# Mutating a nanobody against ArdA

The starting design is a nanobody that sits against helices, a strand and nearby loops of the antirestriction protein ArdA from Eubacteriales. Every structure and binding outcome here is computed, not measured.

ArdA: MDAESNDYRITEMELPFAEEVDEDTTVDRLNDFYYTYESLPADLKEDYGELMCHFTSLEELHQHRHDIIHYSWCKNMADVAKHLLDNDPAFAELDERLARYFDFEAYGQYLDDNGKFIETEHGIYELP

Starting nanobody: EVQLVESGGGLVQAGGSLRLSCVASGITLSSRSLAWYRQPPGNERDWVATIDDDETDYADSVKGRFTVSRDNAKNTLYLQMNSLEPEDTATYYCWDRTLPIWGQGTLVTVSS

Modelled complex:
Amino acid sequence: MDAESNDYRITEMELPFAEEVDEDTTVDRLNDFYYTYESLPADLKEDYGELMCHFTSLEELHQHRHDIIHYSWCKNMADVAKHLLDNDPAFAELDERLARYFDFEAYGQYLDDNGKFIETEHGIYELP
Amino acid sequence: EVQLVESGGGLVQAGGSLRLSCVASGITLSSRSLAWYRQPPGNERDWVATIDDDETDYADSVKGRFTVSRDNAKNTLYLQMNSLEPEDTATYYCWDRTLPIWGQGTLVTVSS
Repeated sequence: MDAESNDYRITEMELPFAEEVDEDTTVDRLNDFYYTYESLPADLKEDYGELMCHFTSLEELHQHRHDIIHYSWCKNMADVAKHLLDNDPAFAELDERLARYFDFEAYGQYLDDNGKFIETEHGIYELP
Repeated sequence: EVQLVESGGGLVQAGGSLRLSCVASGITLSSRSLAWYRQPPGNERDWVATIDDDETDYADSVKGRFTVSRDNAKNTLYLQMNSLEPEDTATYYCWDRTLPIWGQGTLVTVSS
């Protein structure tokens, strides 16, 4: 019942503007929405639901579609931290004995605290 | 180790043409979503064009003048730039936001 109630509530919430919408307006809005959605990169479409929690509209997501980084192989922020530091020249210059004991989990937590990262079943996104 | 290396930049007169190349090593470019970005002097990087599989998309400012393409046999991404304007002056980078790595870039200067 809750899942059906949620479905009905989502539909009913979109209907509250029905008095401002006629048949032509509704069709045009759905076509615009579909066109914009279909123009998103494939990975952003696959994670659309979770990404939209962080944008005010599909248009805003679409505006940033090329600025969203996708760490598709990363399962957690420690993976992201390692990737970023492996590609950081300053980290590459660390004595390997010190680098061997580097705490990527702690740095990953720092990144997560100071950035916009979301975890999905298809990796981690970094939002602008 | 994955590397992206841009080349083909240089000085060109307004109205001229250049073709940029981005050669990848350590990764196969086929079937990936690849992009060109540019960074004008003193400004942030701006998106220019994307090729996703065989579908292409362009920034409004370059639409009709620039063409992105890929040669899978050479593992190379191309940007053909025609009708160049002084505002196209920038360092051009190839980019895969899902890797993600940047190359070192190739400078394009368009003189009036």

Numbering is sequential along each chain. In the binder's CDR3 loop, Trp95 rests on ArdA's Ile69, Arg97 pairs with its Asp43, and Leu99 and Pro100 meet its His83. Nearby, the binder's Tyr37, Trp47 and Thr50 contact ArdA's His66, while Asp57 pairs with ArdA's Arg65.

## Design 1

What does mutating threonine 98 to isoleucine do to binding? It is predicted to impair it.

Thr98, in CDR3, only grazes ArdA's Asp43, His70, Ser72 and Trp73, yet the variant cannot be placed reliably. This fairly polar edge may disfavor a larger, greasier side chain.

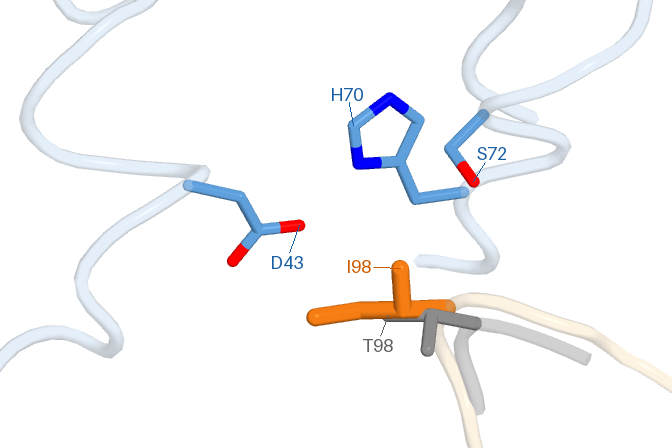
Threonine 98 (gray) to isoleucine (orange), with ArdA's Asp43, His70 and Ser72 in blue. Throughout, dashed lines are the polar contacts of just the one model drawn; the discussion ignores those that don't recur across predictions.

## Design 2

Is arginine 97 to tyrosine a help, a hindrance, or neither? A major hindrance, by prediction.

Arg97 lies against ArdA's Pro41 and Leu44, forms a salt bridge with its Asp43, and hydrogen-bonds to its backbone at Ile68 and His70. Tyrosine yields no dependable pose, plausibly because a neutral ring cannot replace the charge pairing.

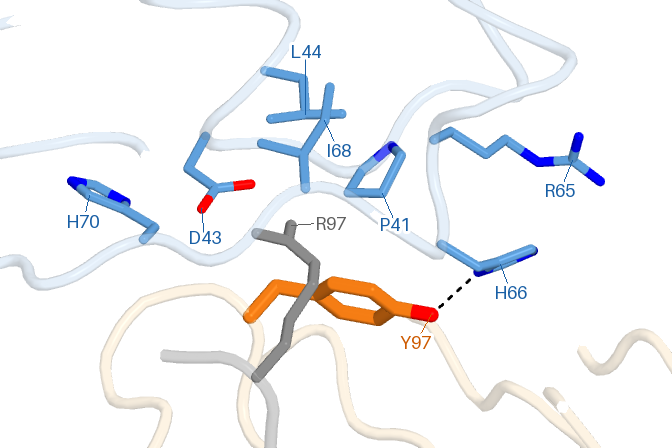
Arginine 97 to tyrosine, with ArdA residues including Pro41, Asp43 and Leu44.

## Design 3

Would proline 100 to threonine make the binder better? Probably not; its predicted binding is far worse.

Pro100 nestles among ArdA's Ile69, Tyr71, Trp73 and His83. With threonine, the binder's placement becomes uncertain. Burying a hydroxyl in this largely hydrophobic, aromatic patch may be costly.

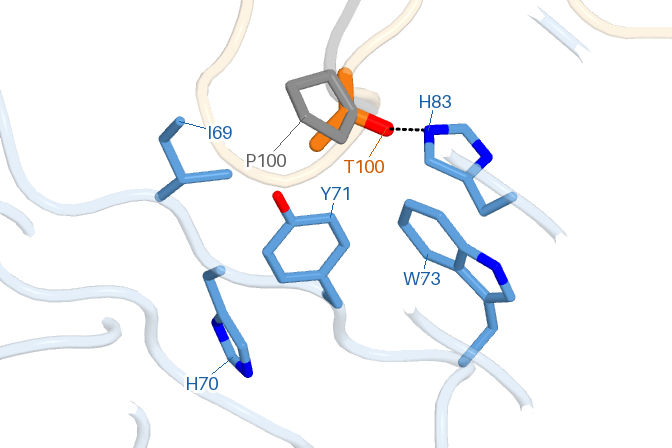
Proline 100 to threonine, with ArdA's Ile69, His70, Tyr71, Trp73 and His83.

## Design 4

Claim: the leucine 99 to isoleucine variant and the working design, still the original, bind about equally. True or false? True, as modelled.

Both residues hydrogen-bond to ArdA's His83 through their backbone, which may explain why the side chain's branching matters little here. Leucine stays.

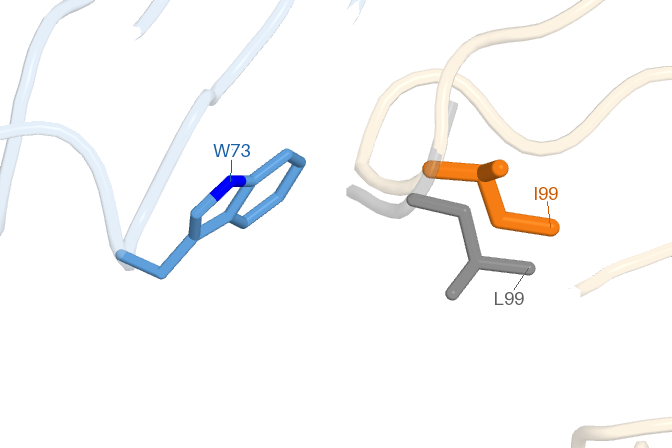
Leucine 99 to isoleucine, beside ArdA's Trp73.

## Design 5

Does the arginine 97 to leucine variant retain less affinity than the working design? Yes, it is expected to retain far less.

No convincing pose emerges. Leucine can mimic arginine's hydrocarbon stem but not its charged tip, suggesting that packing alone is insufficient beside ArdA's Asp43.

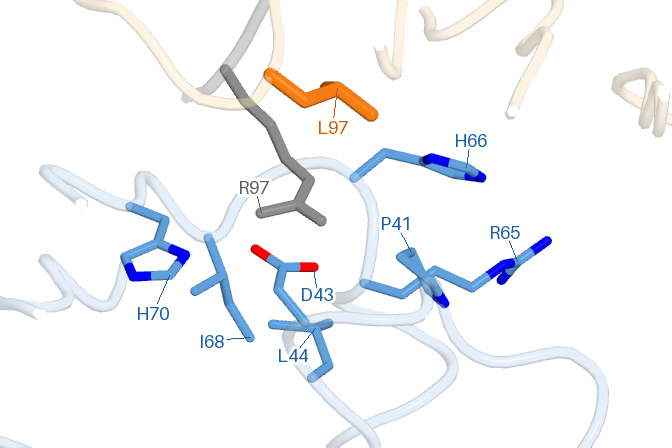
Arginine 97 to leucine, overlaid on the earlier pose near ArdA's Pro41, Asp43 and Leu44.

## Design 6

How does proline 100 to valine affect binding? It greatly enhances predicted binding, and this becomes the working design.

Val100 keeps proline's packing against ArdA's Ile69, Tyr71, Trp73 and His83, and the backbone hydrogen bond to that histidine. Meanwhile, the binder's Arg97 loses its hydrogen bonds to ArdA's Ile68 and His70, so the contacts alone do not explain the gain. Valine resembles threonine with a methyl replacing the hydroxyl, and their opposite outcomes suggest that this patch prefers a nonpolar occupant.

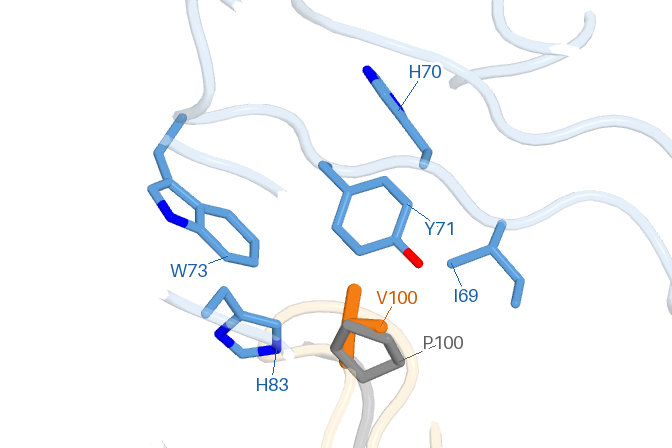
Proline 100 to valine, with ArdA's Ile69, His70, Tyr71, Trp73 and His83.

## Design 7

What is the verdict on aspartate 52 to glutamate: help, hindrance, or neither? Neither, really, in the prediction.

This CDR2 position makes no lasting contact with ArdA with either the shorter or the longer acid. Asp52 stays.

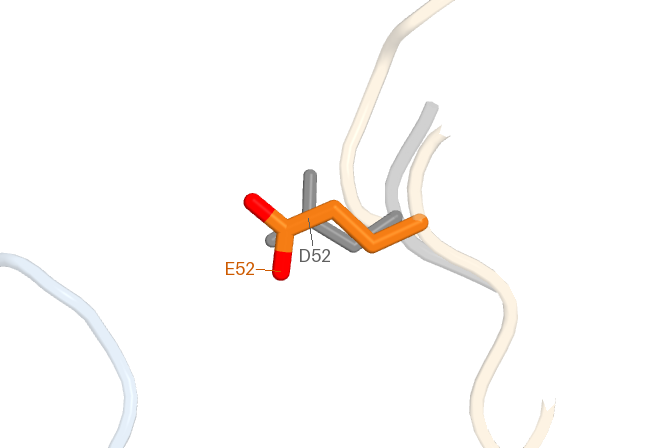
Aspartate 52 to glutamate, with no ArdA residue close enough to draw.

## Design 8

Would leucine 99 to isoleucine improve the binder now that it carries Val100? Probably not; modelled binding looks far worse.

Ile99 loses the backbone hydrogen bond to ArdA's His83 and merely brushes that residue and its Trp73. The binder's Arg97 regains contacts with ArdA's Leu44, Ile68 and His70. Adjacent beta-branched residues may shift the loop, which would explain why a mutation tolerated beside proline is costly beside valine.

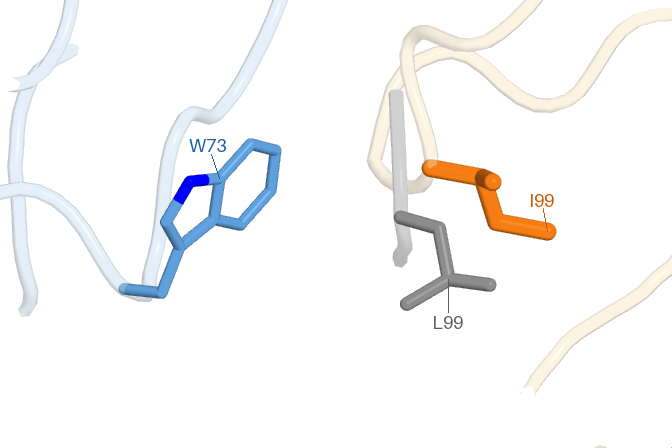
Leucine 99 to isoleucine, near ArdA's Trp73.

## Design 9

Claim: arginine 97 to phenylalanine leaves binding about equal. True or false? False; the variant is predicted to bind far worse.

In the working design, Arg97 still touches ArdA's Pro41 and pairs with its Asp43. Phenylalanine has no charge to offer, a likely reason that the complex finds no clear arrangement.

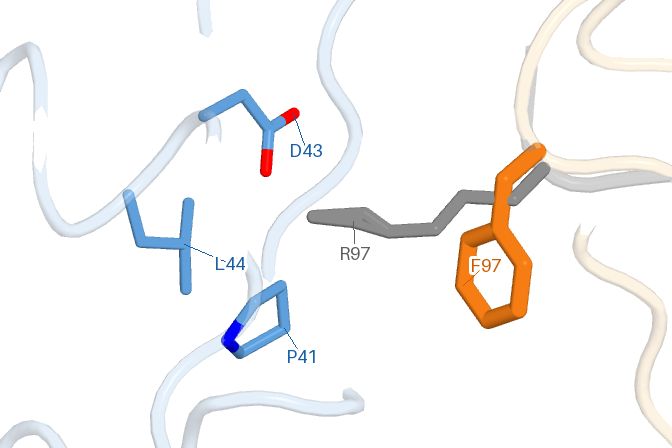
Arginine 97 to phenylalanine, overlaid on the earlier pose with ArdA's Pro41, Asp43 and Leu44.

## Design 10

Does the isoleucine 101 to glutamine variant retain less affinity? Yes, its predicted affinity is much lower.

Ile101, in CDR3, only skims ArdA's His83 and Asn87, yet glutamine leaves the pose unresolved. Such light contacts explain little; perhaps a hydrophobic side chain here supports the loop.

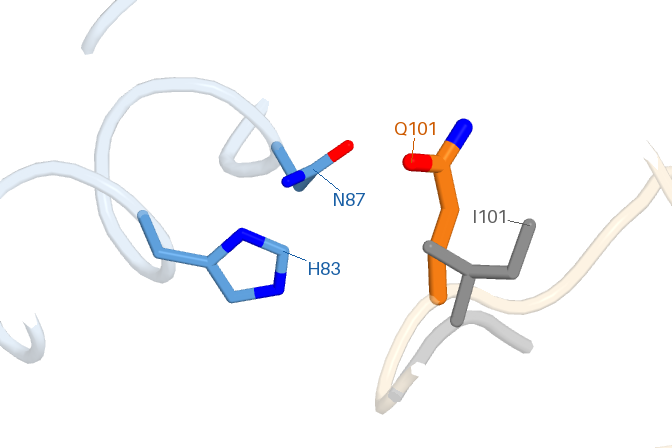
Isoleucine 101 to glutamine, with ArdA's His83 and Asn87.

## Design 11

What does arginine 32 to histidine do to binding? It enhances computed binding, and His32 joins Val100 in the working design.

Neither residue at this CDR1 position touches ArdA consistently. Histidine is shorter and mostly neutral, but the contacts do not reveal why it helps.

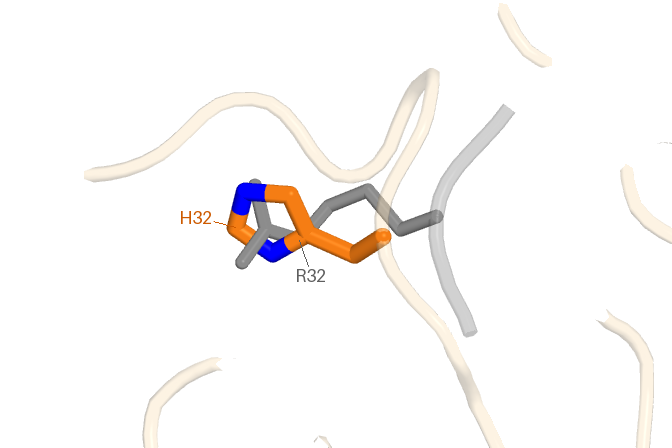
Arginine 32 to histidine, with no ArdA residue near enough to show.

## Design 12

With His32 in place, is aspartate 52 to glutamate a help, a hindrance, or neither? Neither, according to the prediction.

Glu52 just reaches ArdA's Ala42, whereas Asp52 has no regular partner. Alanine offers a carboxylate little, and the mutation is not kept.

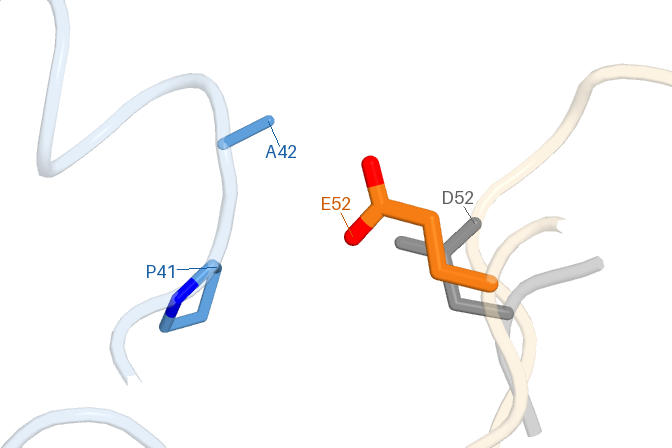
Aspartate 52 to glutamate, with ArdA's Pro41 and Ala42.

## Design 13

Would glutamate 55 to aspartate make the binder better? Probably not; predicted binding looks unchanged.

The mutation shortens a CDR2 side chain while keeping its charge, and neither version steadily engages ArdA. Glu55 stays.

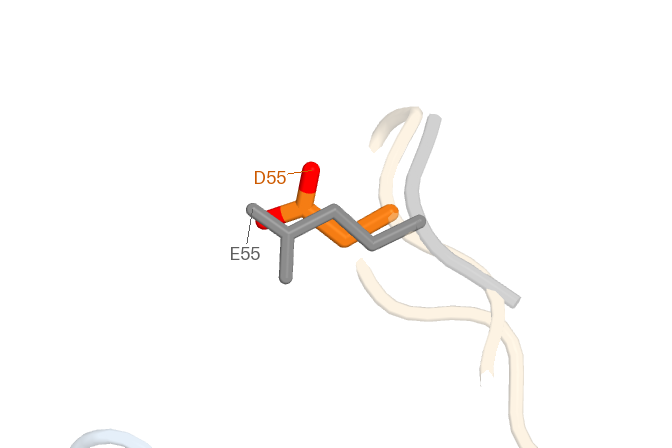
Glutamate 55 to aspartate, with no ArdA residue within drawing range.

## Design 14

Claim: the aspartate 57 to phenylalanine variant binds about as well as the working design. True or false? False; its computed binding is far worse.

Asp57, in CDR2, forms a salt bridge with ArdA's Arg65. Phe57 gives this up and finds no stable contact in exchange, which probably accounts for the drop.

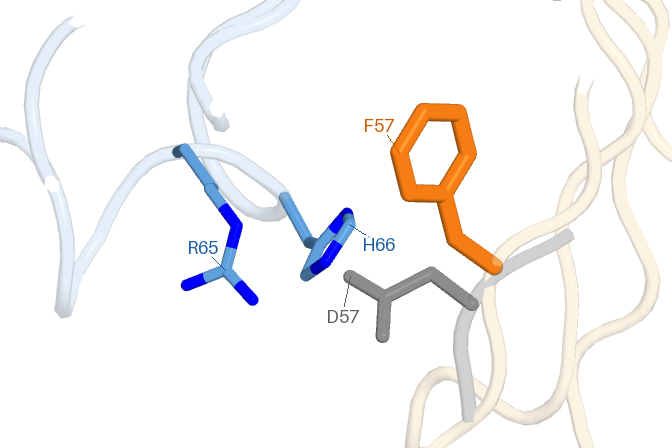
Aspartate 57 to phenylalanine, with ArdA's Arg65 and His66.

## Design 15

Does arginine 97 to valine leave the binder with less affinity? Yes, far less is predicted.

Short, uncharged valine cannot pair with ArdA's Asp43 and may fall short of its Pro41. The variant has no trustworthy pose.

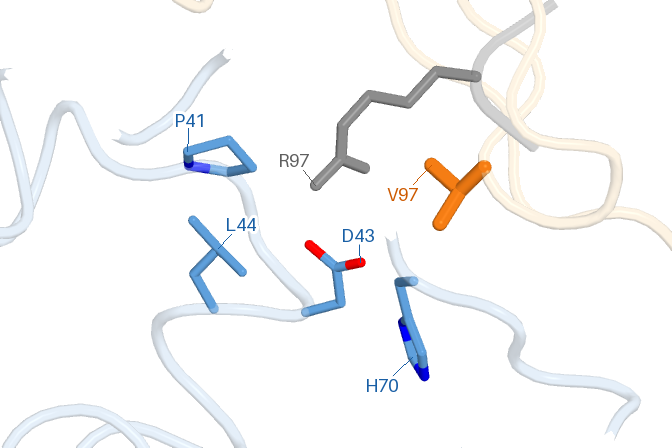
Arginine 97 to valine, with ArdA's Pro41, Asp43, Leu44 and His70.

## Design 16

What does isoleucine 101 to tyrosine do to binding? It leaves predicted binding about unchanged, so Ile101 stays.

Tyr101 presses against ArdA's His83 and Asn87, which isoleucine only skims, and the binder's Leu99 now rests on ArdA's Trp73. More contact need not mean improvement. Tyrosine's ring may preserve hydrophobic bulk that glutamine lacks.

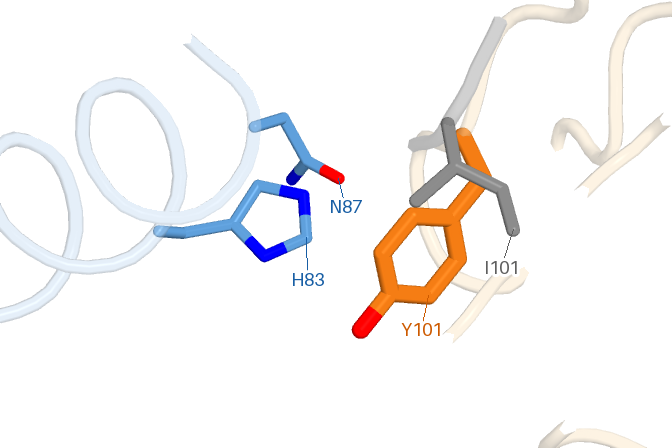
Isoleucine 101 to tyrosine, with ArdA's His83 and Asn87.

## What ArdA wants from a binder

The best design combines proline 100 to valine with arginine 32 to histidine. It is predicted to bind far better than the start, though confidence in its modelled interface is only moderate.

Final nanobody: EVQLVESGGGLVQAGGSLRLSCVASGITLSSHSLAWYRQPPGNERDWVATIDDDETDYADSVKGRFTVSRDNAKNTLYLQMNSLEPEDTATYYCWDRTLVIWGQGTLVTVSS

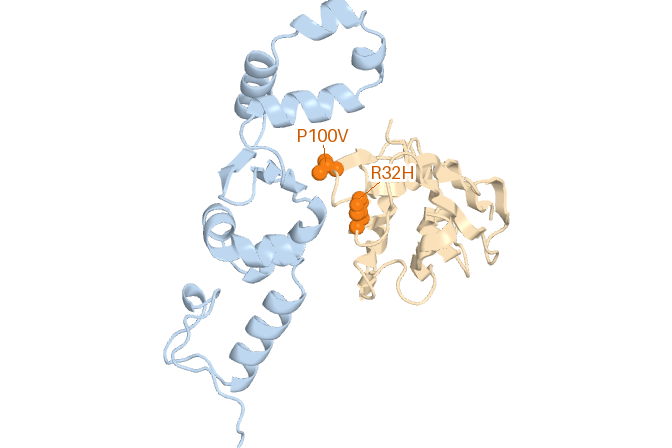
The final complex, with ArdA pale blue, the binder pale orange, and its mutated His32 and Val100 side chains as orange spheres.

The predictions favor complementary charges: arginine at binder position 97 facing ArdA's Asp43, and aspartate at 57 facing its Arg65. They also favor a compact nonpolar residue at 100, valine being the best tried, against ArdA's Ile69, Tyr71, Trp73 and His83. Beside it, Leu99 preserves a backbone hydrogen bond to ArdA's His83, and position 101 accepts isoleucine or tyrosine. Histidine is preferred to arginine at 32, for unclear reasons. The binder's Tyr37 and Trp47 on ArdA's His66, and Trp95 on its Ile69, complete the interface but remain untested.

The predictions disfavor aromatic or aliphatic replacements at 97, phenylalanine at 57, threonine at 100, glutamine at 101, isoleucine at 98, and isoleucine at 99 when valine follows it.